# Antibody designs against a CSD domain-containing protein

The target, a CSD domain-containing protein from fabids: MSERVTGTVKWFNDQKGFGFITPSDGGEDLFVHQSSIRSEGFRSLGDGESVEFQIESDADGRSKAVDVTGPNEAPVGLGLGSRSNSG

The starting antibody Fv, numbered sequentially along its heavy (H:) and light (L:) chains, whose prefixes set its residues apart from the target's: VH: EVQLLESGGGLVQPGGSLRLSCAASGFTFSSVGMSWVRQAPGKGLEWVSAIDNIDDDTYYADSVKGRFTISRDNSKNTLYLQMNSLRAEDTAVYYCAKDFEEMFTIDFWGQGTLVTVSS VL: DIQMTQSPSSLSASVGDRVTITCRASQSVGHYLNWYQQKPGKAPKLLIYAADILQSGVPSRFSGSGSGTDFTLTISSLQPEDFATYYCQQTDDYPWTFGQGTKVEIK

Here is the predicted structure of the unmutated complex.
């Protein structure tokens, strides 16, 4: 649980409260729930955002991302460009 | 081990009522959404109804709205479907289905129970 | 309601063939598209969720792609156990609707 890996947000949906992260090592995409995002405000991720996280496995052998932060354990939501803005 | 066991199907006349039950085990029942999906003989899948795990909000296909009521009893780990004013087109195998926790994806299906609506 | 249209409705194929099944939504469903396999007399089984995520225990010859309105299920090298009916389902908005199914038969 202490080893952190890096990855890139594949997509995240604020209304549904979940998304997926692609690990940097090319492993399988990992589920991420909004409750596992470490943020100073609204728990969300932007498509393509660089993240760090820990991997947990459930009893069925499925892996998910937990304790998700920005690079170097920065809280999510501090970076610019996490969301697509058309304006 | 996840198990979903439907019961309560049978033969009923048009206009009649049936109550389906689904006994669930192997997961935290109250933490996931549940659905009913049906399949008429030789036909495809049709989503019928869902109940969420947050406020027990319920959702229905237009074809059953006002006639069917989904409910759950978390103390008994049981999902129900009350079917009233049954029609011949409601004839189908009815599957109990569980969602991933908050993901709106059916990851387990029961074996189904047959409902036949015929004079 | 969001209509889901699968193509083709049926196909015949040989073991080892690459099989492609498409699913089109009447409006965007984002990534909220699941694929199921159903064999005669059995309950459906989840294969792919969130458009392209493989369910645990499903062979890697199955893959999904697409987002928005156009989705594809691919079986890279068809095996004898893959002869079944395949369904797509959107879960973006209620009612959660299925495609009409694609029957894959042995040639």

Nothing here was tested in an assay; all structures and effects on binding are a model's predictions.

1. What does L:S56A do to the starting design, which is the first baseline? The serine lies in CDR-L2 and has no lasting contact with the target. Predicted binding is essentially unchanged, so the baseline stays. Alanine makes no lasting contact either, and the lost hydroxyl probably had no role at the interface.

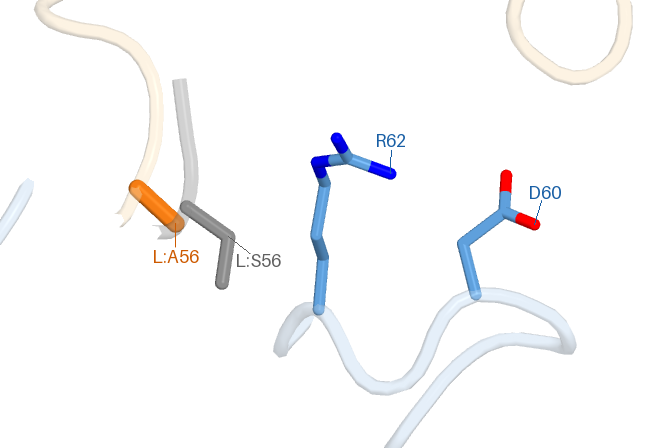
L:S56A with target D60 and R62; in close-ups the old side chain is gray, the new one orange and the target's residues blue. Each close-up shows one of several predicted models, with close polar atoms joined by dashes; the text follows the consensus of the predictions, so the two can differ.

2. How does H:E102T + L:I53Y fare? H:E102, in CDR-H3, lies against H33 and hydrogen-bonds to it, while L:I53, in CDR-L2, rests on F20 and D29. This design is predicted to bind more weakly and is dropped. The model cannot place it reliably on the target. Threonine may be too short to reach H33, or tyrosine too bulky beside F20, but the two effects cannot be separated.

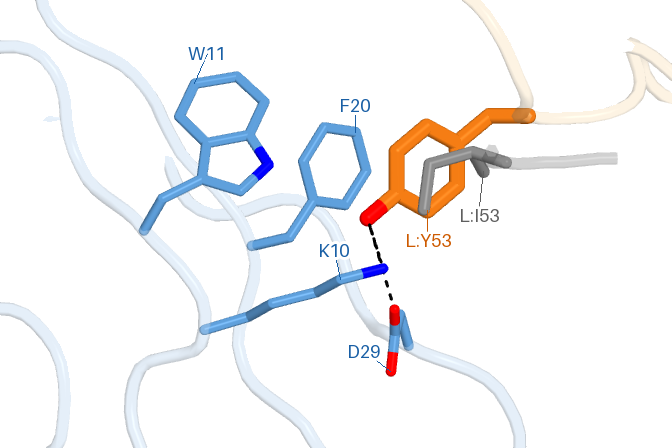
L:I53Y with target K10, W11, F20 and D29.

3. What happens with the two hydrophobic replacements L:Q55V + L:T91L? The CDR-L2 glutamine only grazes R62, and the CDR-L3 threonine only grazes K16. The prediction comes out about level, and the baseline stands. Valine has no consistent contact, leucine still just brushes K16, and H:E102 picks up F31. Both positions seem too peripheral for nonpolar side chains to bury much surface.

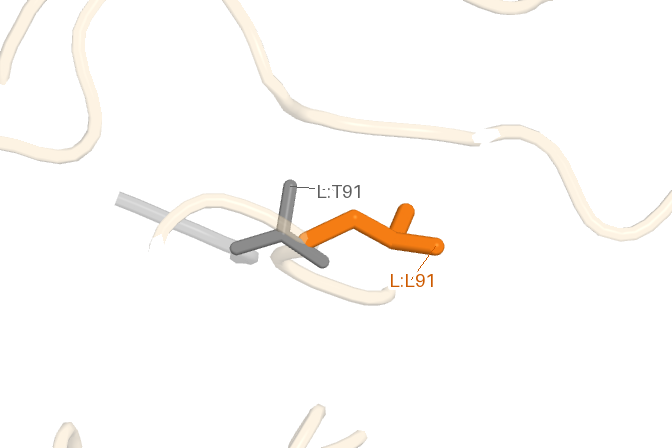
L:T91L, with no target residue near enough to be drawn.

4. What is the effect of H:F100E + H:E102S + L:A50M? In CDR-H3, H:F100 leans on R62 and H:E102 engages H33; in CDR-L2, L:A50 sits against F20. The combination is computed to be unfavorable and is discarded. No dependable binding arrangement emerges. Glutamate could in principle pair with R62, but losing the phenyl ring, shortening H:102 or crowding F20 with methionine may outweigh any such attraction.

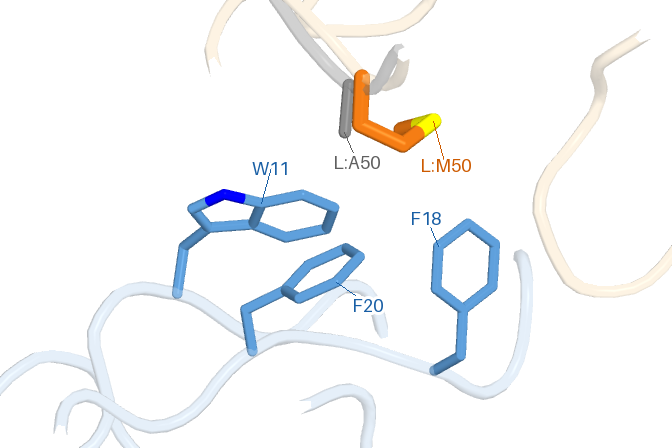
L:A50M with target W11, F18 and F20.

5. Where does H:E102Y + L:Y32R + L:T91L lead? H:E102 contacts H33, and L:T91 is at the fringe of K16. L:Y32, in CDR-L1, spreads over W11, N13, K16 and F18 and hydrogen-bonds to N13. Predicted binding hardly moves, so nothing is carried forward. H:Y102 covers F31 as well as H33. L:R32 keeps K16 and F18 but brings its positive charge near the lysine's. L:L91 makes no lasting contact, and H:F104 loses K16. Gains and losses may be cancelling.

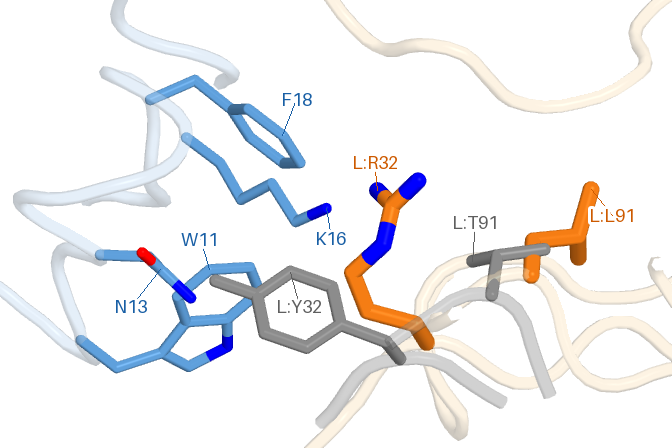
L:Y32R + L:T91L with target W11, N13, K16 and F18.

6. What about L:Y32L alone? It exchanges the tyrosine that touches W11, N13, K16 and F18, and hydrogen-bonds to N13, for a smaller aliphatic residue. The design is predicted to bind much more tightly and becomes the baseline. Leucine retains only K16 and F18, so the contacts alone do not explain the gain. It may fit against the phenyl ring and the lysine's hydrocarbon stem more comfortably than tyrosine, without the repulsion that arginine brings.

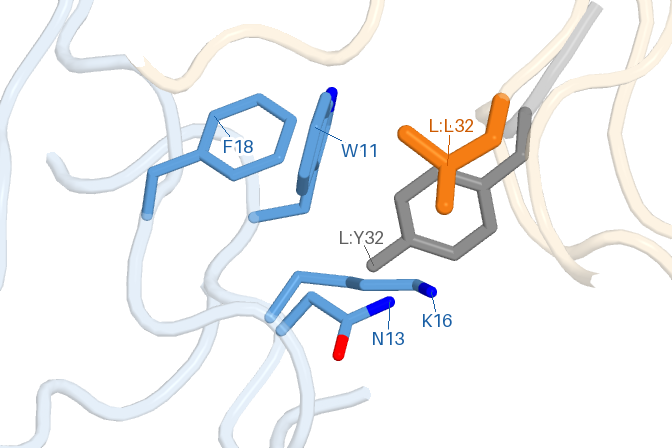
L:Y32L with target W11, N13, K16 and F18.

7. How does CDR-H3 respond to H:D99T + H:E102N? The aspartate has no regular partner on the target, and the glutamate lies against H33. This design comes out ahead in the prediction, and both replacements join the baseline. H:T99 remains out of contact, while H:N102 reaches F31 and H33. H:E101 gains a backbone hydrogen bond with R62, H:M103 gains F18, and L:Y49 settles against R62, which loses a hydrogen bond to L:Q55. Removing two negative charges may let the loop seat better, though neither replacement can be credited alone.

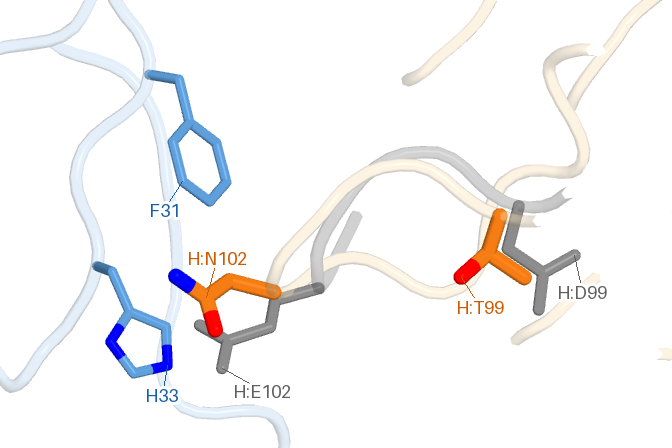
H:E102N + H:D99T with target F31 and H33.

8. What comes of H:N102H + H:F104Y + L:Y49M? H:N102 touches F31 and H33, H:F104 in CDR-H3 touches K16, and the framework residue L:Y49 lies against F20 and R62. The change is computed to be roughly neutral and is not adopted. Histidine keeps the asparagine's partners, but H:Y104 lets go of K16 and methionine only skims F20 and R62. The antibody shifts: H:F100 and H:E101 meet F31, and H:E101 forms a salt bridge with K64. These gains may offset the losses, which include H:F100's contact with D60 and H:E101's backbone bond with R62.

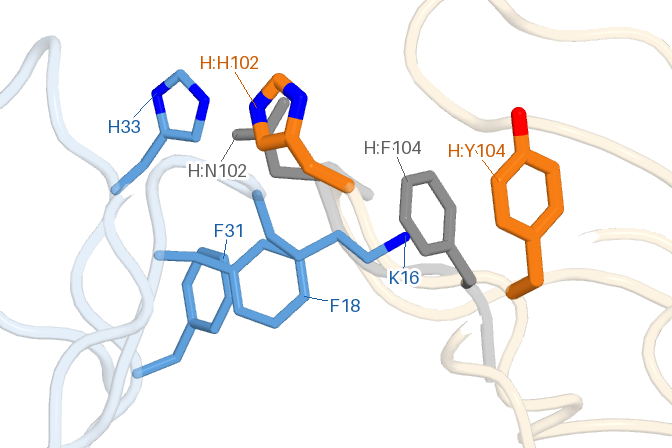
H:N102H + H:F104Y with target K16, F18, F31 and H33.

9. How does H:M103V + L:H31W + L:D92N compare? The CDR-H3 methionine spans F18, F20 and F31, the CDR-L1 histidine rests on W11, and the CDR-L3 aspartate has a backbone hydrogen bond with K16. Predicted binding is far weaker, and the baseline is retained. Valine no longer reaches F20, tryptophan touches K10 and W11, and asparagine preserves the backbone bond. H:D107 gains a salt bridge to R62 and L:L32 meets W11, but H:E101 and L:Y49 lose R62, and H:F100 loses D60. A short, branched residue may cover the aromatic patch poorly, although the other replacements could share the blame.

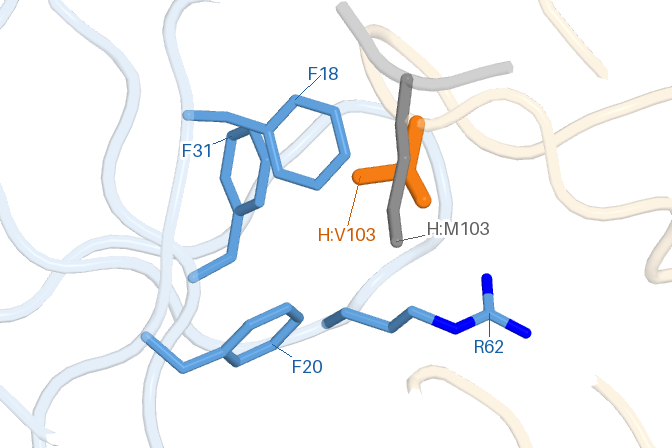
H:M103V with target F18, F20, F31 and R62.

10. What follows from H:F100M + L:H31K + L:L32S? H:F100 lies against D60 and R62, L:H31 against W11, and L:L32 against K16 and F18. The design falls far behind in the prediction and is set aside. Its position on the target is too uncertain for contacts to be read. Serine gives up leucine's nonpolar surface, lysine adds positive charge near a patch bearing K10 and K16, and methionine lacks a flat ring; any of these might contribute.

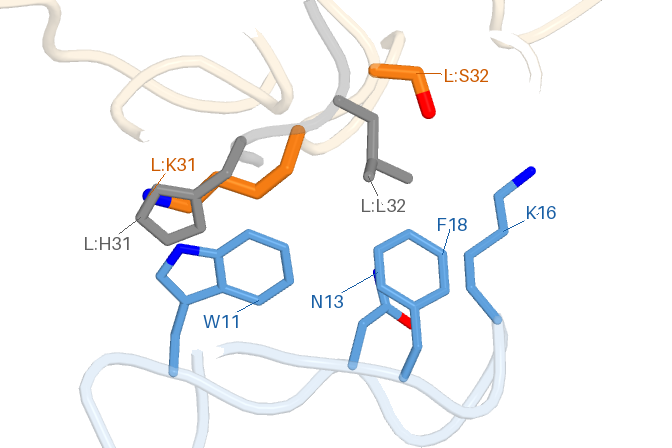
L:L32S + L:H31K with target W11, N13, K16 and F18.

11. What does leucine do in H:F100L + H:N102L + L:A50L? The outgoing phenylalanine contacts D60 and R62, the asparagine F31 and H33, and the alanine F20. Together the replacements are computed to be unfavorable, and none is kept. H:L100 holds only R62, H:L102 keeps F31 and H33, and L:L50 extends to F18. Meanwhile L:Y49 loses F20, H:K98 its salt bridge to D60, and H:E101 its backbone bond with R62. Extra bulk at L:50 may displace its neighbor, and leucine may stand in poorly for the H:100 ring.

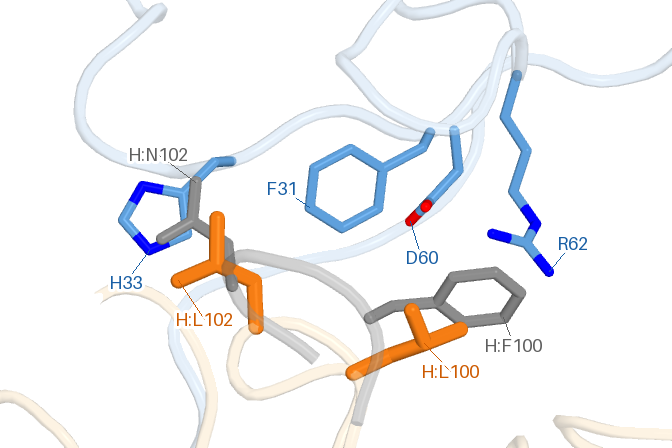
H:N102L + H:F100L with target F31, H33, D60 and R62.

12. What does the single replacement L:Y49R bring? This framework tyrosine lies against both F20 and R62. The design is predicted to bind more weakly, so tyrosine stays. Arginine keeps neither packing contact and places its positive charge close to R62. H:E101 also loses its backbone bond with R62, and H:F104 loses K16. Repulsion is a likely cause, since uncharged methionine here was part of a design that held level.

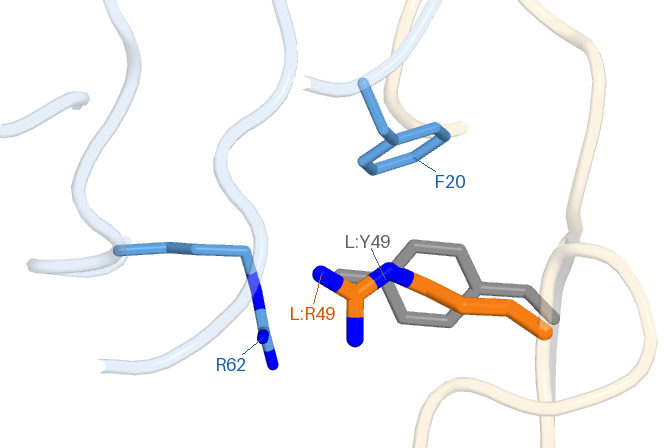
L:Y49R with target F20 and R62.

13. How does the conservative pair L:Y49F + L:I53L turn out? Both original residues rest on F20, and the tyrosine also touches R62. Predicted binding is about the same, leaving the baseline in place. Both new residues keep F20; phenylalanine loses R62 and leucine adds D29. H:E101 trades its bond with R62 for one to the backbone of A59, approaching the like-charged D58. H:D107 pairs with R62, and H:F100 leaves D60. Nonpolar cover for F20 seems to matter more than the exact side chain.

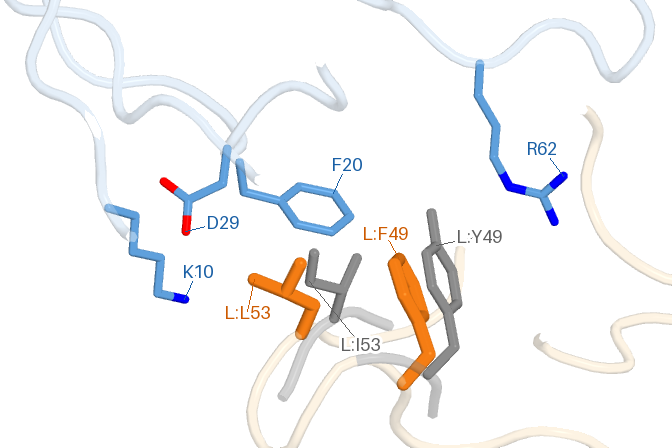
L:I53L + L:Y49F with target K10, F20, D29 and R62.

14. What results from H:N53Y + H:D107N + L:T91D? H:N53, in CDR-H2, has no persistent contact, H:D107 in CDR-H3 sits near the similarly negative D60, and L:T91 just brushes K16. Predicted binding is stronger, and all three replacements enter the baseline. H:N107 hydrogen-bonds to D60, whereas H:Y53 only grazes H33 and L:D91 only grazes K16. Turning a repulsion into a hydrogen bond is the most plausible explanation, but this design does not isolate it.

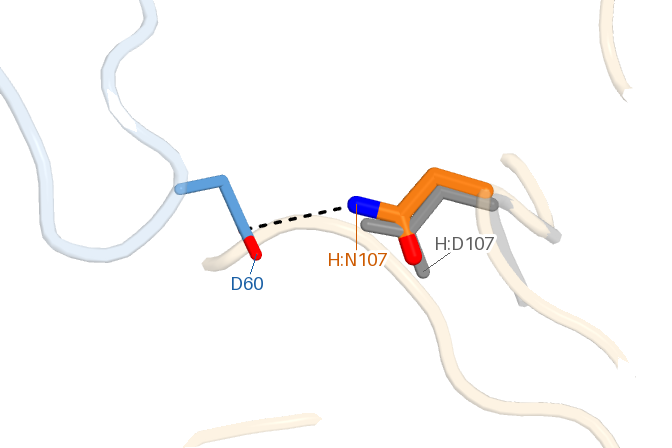
H:D107N with target D60.

15. What happens when H:F100G removes a side chain altogether? The phenylalanine lies against D60 and R62. This design comes out behind in the prediction and is not kept. Glycine loses R62 and scarcely reaches D60, though L:A50 gains W11. The ring probably supplies useful packing against the arginine, and glycine may also loosen the loop. That fits the predicted losses in the combinations with glutamate, methionine or leucine here.

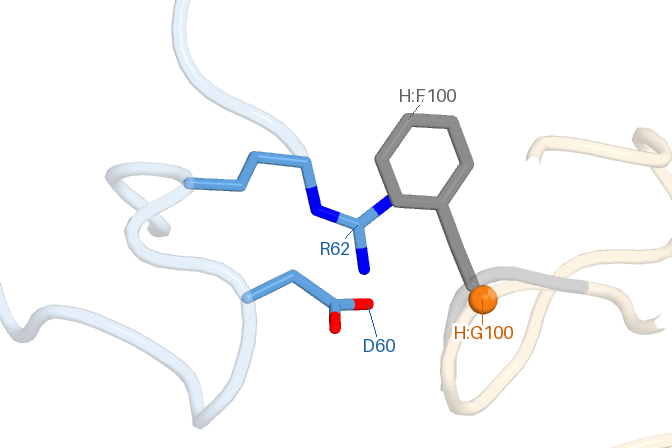
H:F100G with target D60 and R62.

Design 14 is the best overall. It carries H:N53Y + H:D99T + H:E102N + H:D107N + L:Y32L + L:T91D and is predicted to bind much more tightly than the start, with a confidently modelled interface.

Its sequence: VH: EVQLLESGGGLVQPGGSLRLSCAASGFTFSSVGMSWVRQAPGKGLEWVSAIDYIDDDTYYADSVKGRFTISRDNSKNTLYLQMNSLRAEDTAVYYCAKTFENMFTINFWGQGTLVTVSS VL: DIQMTQSPSSLSASVGDRVTITCRASQSVGHLLNWYQQKPGKAPKLLIYAADILQSGVPSRFSGSGSGTDFTLTISSLQPEDFATYYCQQDDDYPWTFGQGTKVEIK

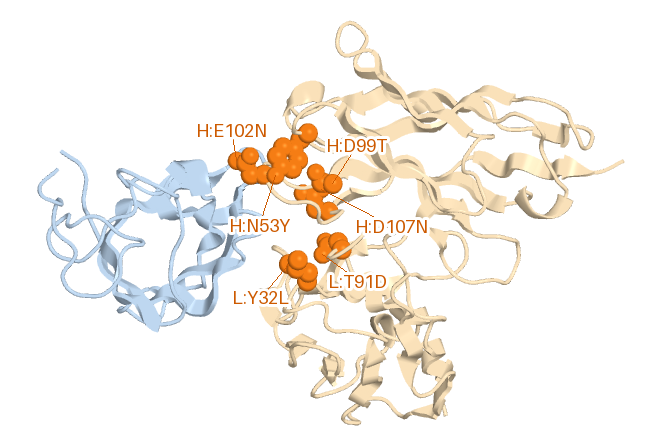
The final complex, with the target pale blue, the binder pale orange and side chains that differ from the start as orange spheres.

What does this target want from a binder? The predictions favor well-fitted nonpolar cover for the aromatic face of its strands. Leucine at L:32, against F18 and K16, is the clearest single gain. H:M103 spans F18, F20 and F31, H:F104 meets K16 and F18, and L:H31 rests on W11. Around F20, the favored arrangement is a small L:A50, an aliphatic L:53 and an uncharged L:49, such as tyrosine or phenylalanine.

Beside D60 and R62, the predictions favor phenylalanine at H:100. They also favor neutral amides at H:107, facing D60, and at H:102, facing F31 and H33, though both arrived with other replacements. Salt bridges from H:K98 to D60 and L:D52 to K10, and backbone hydrogen bonds from H:E101 to R62 and L:D92 to K16, complete the modelled interface.

The clearest things to avoid are a positive charge at L:49 and loss of the H:100 ring. On evidence from combined replacements only, the predictions also disfavor a shorter H:103, serine at L:32, serine or threonine at H:102, tryptophan or lysine at L:31, and added bulk at L:50 or L:53.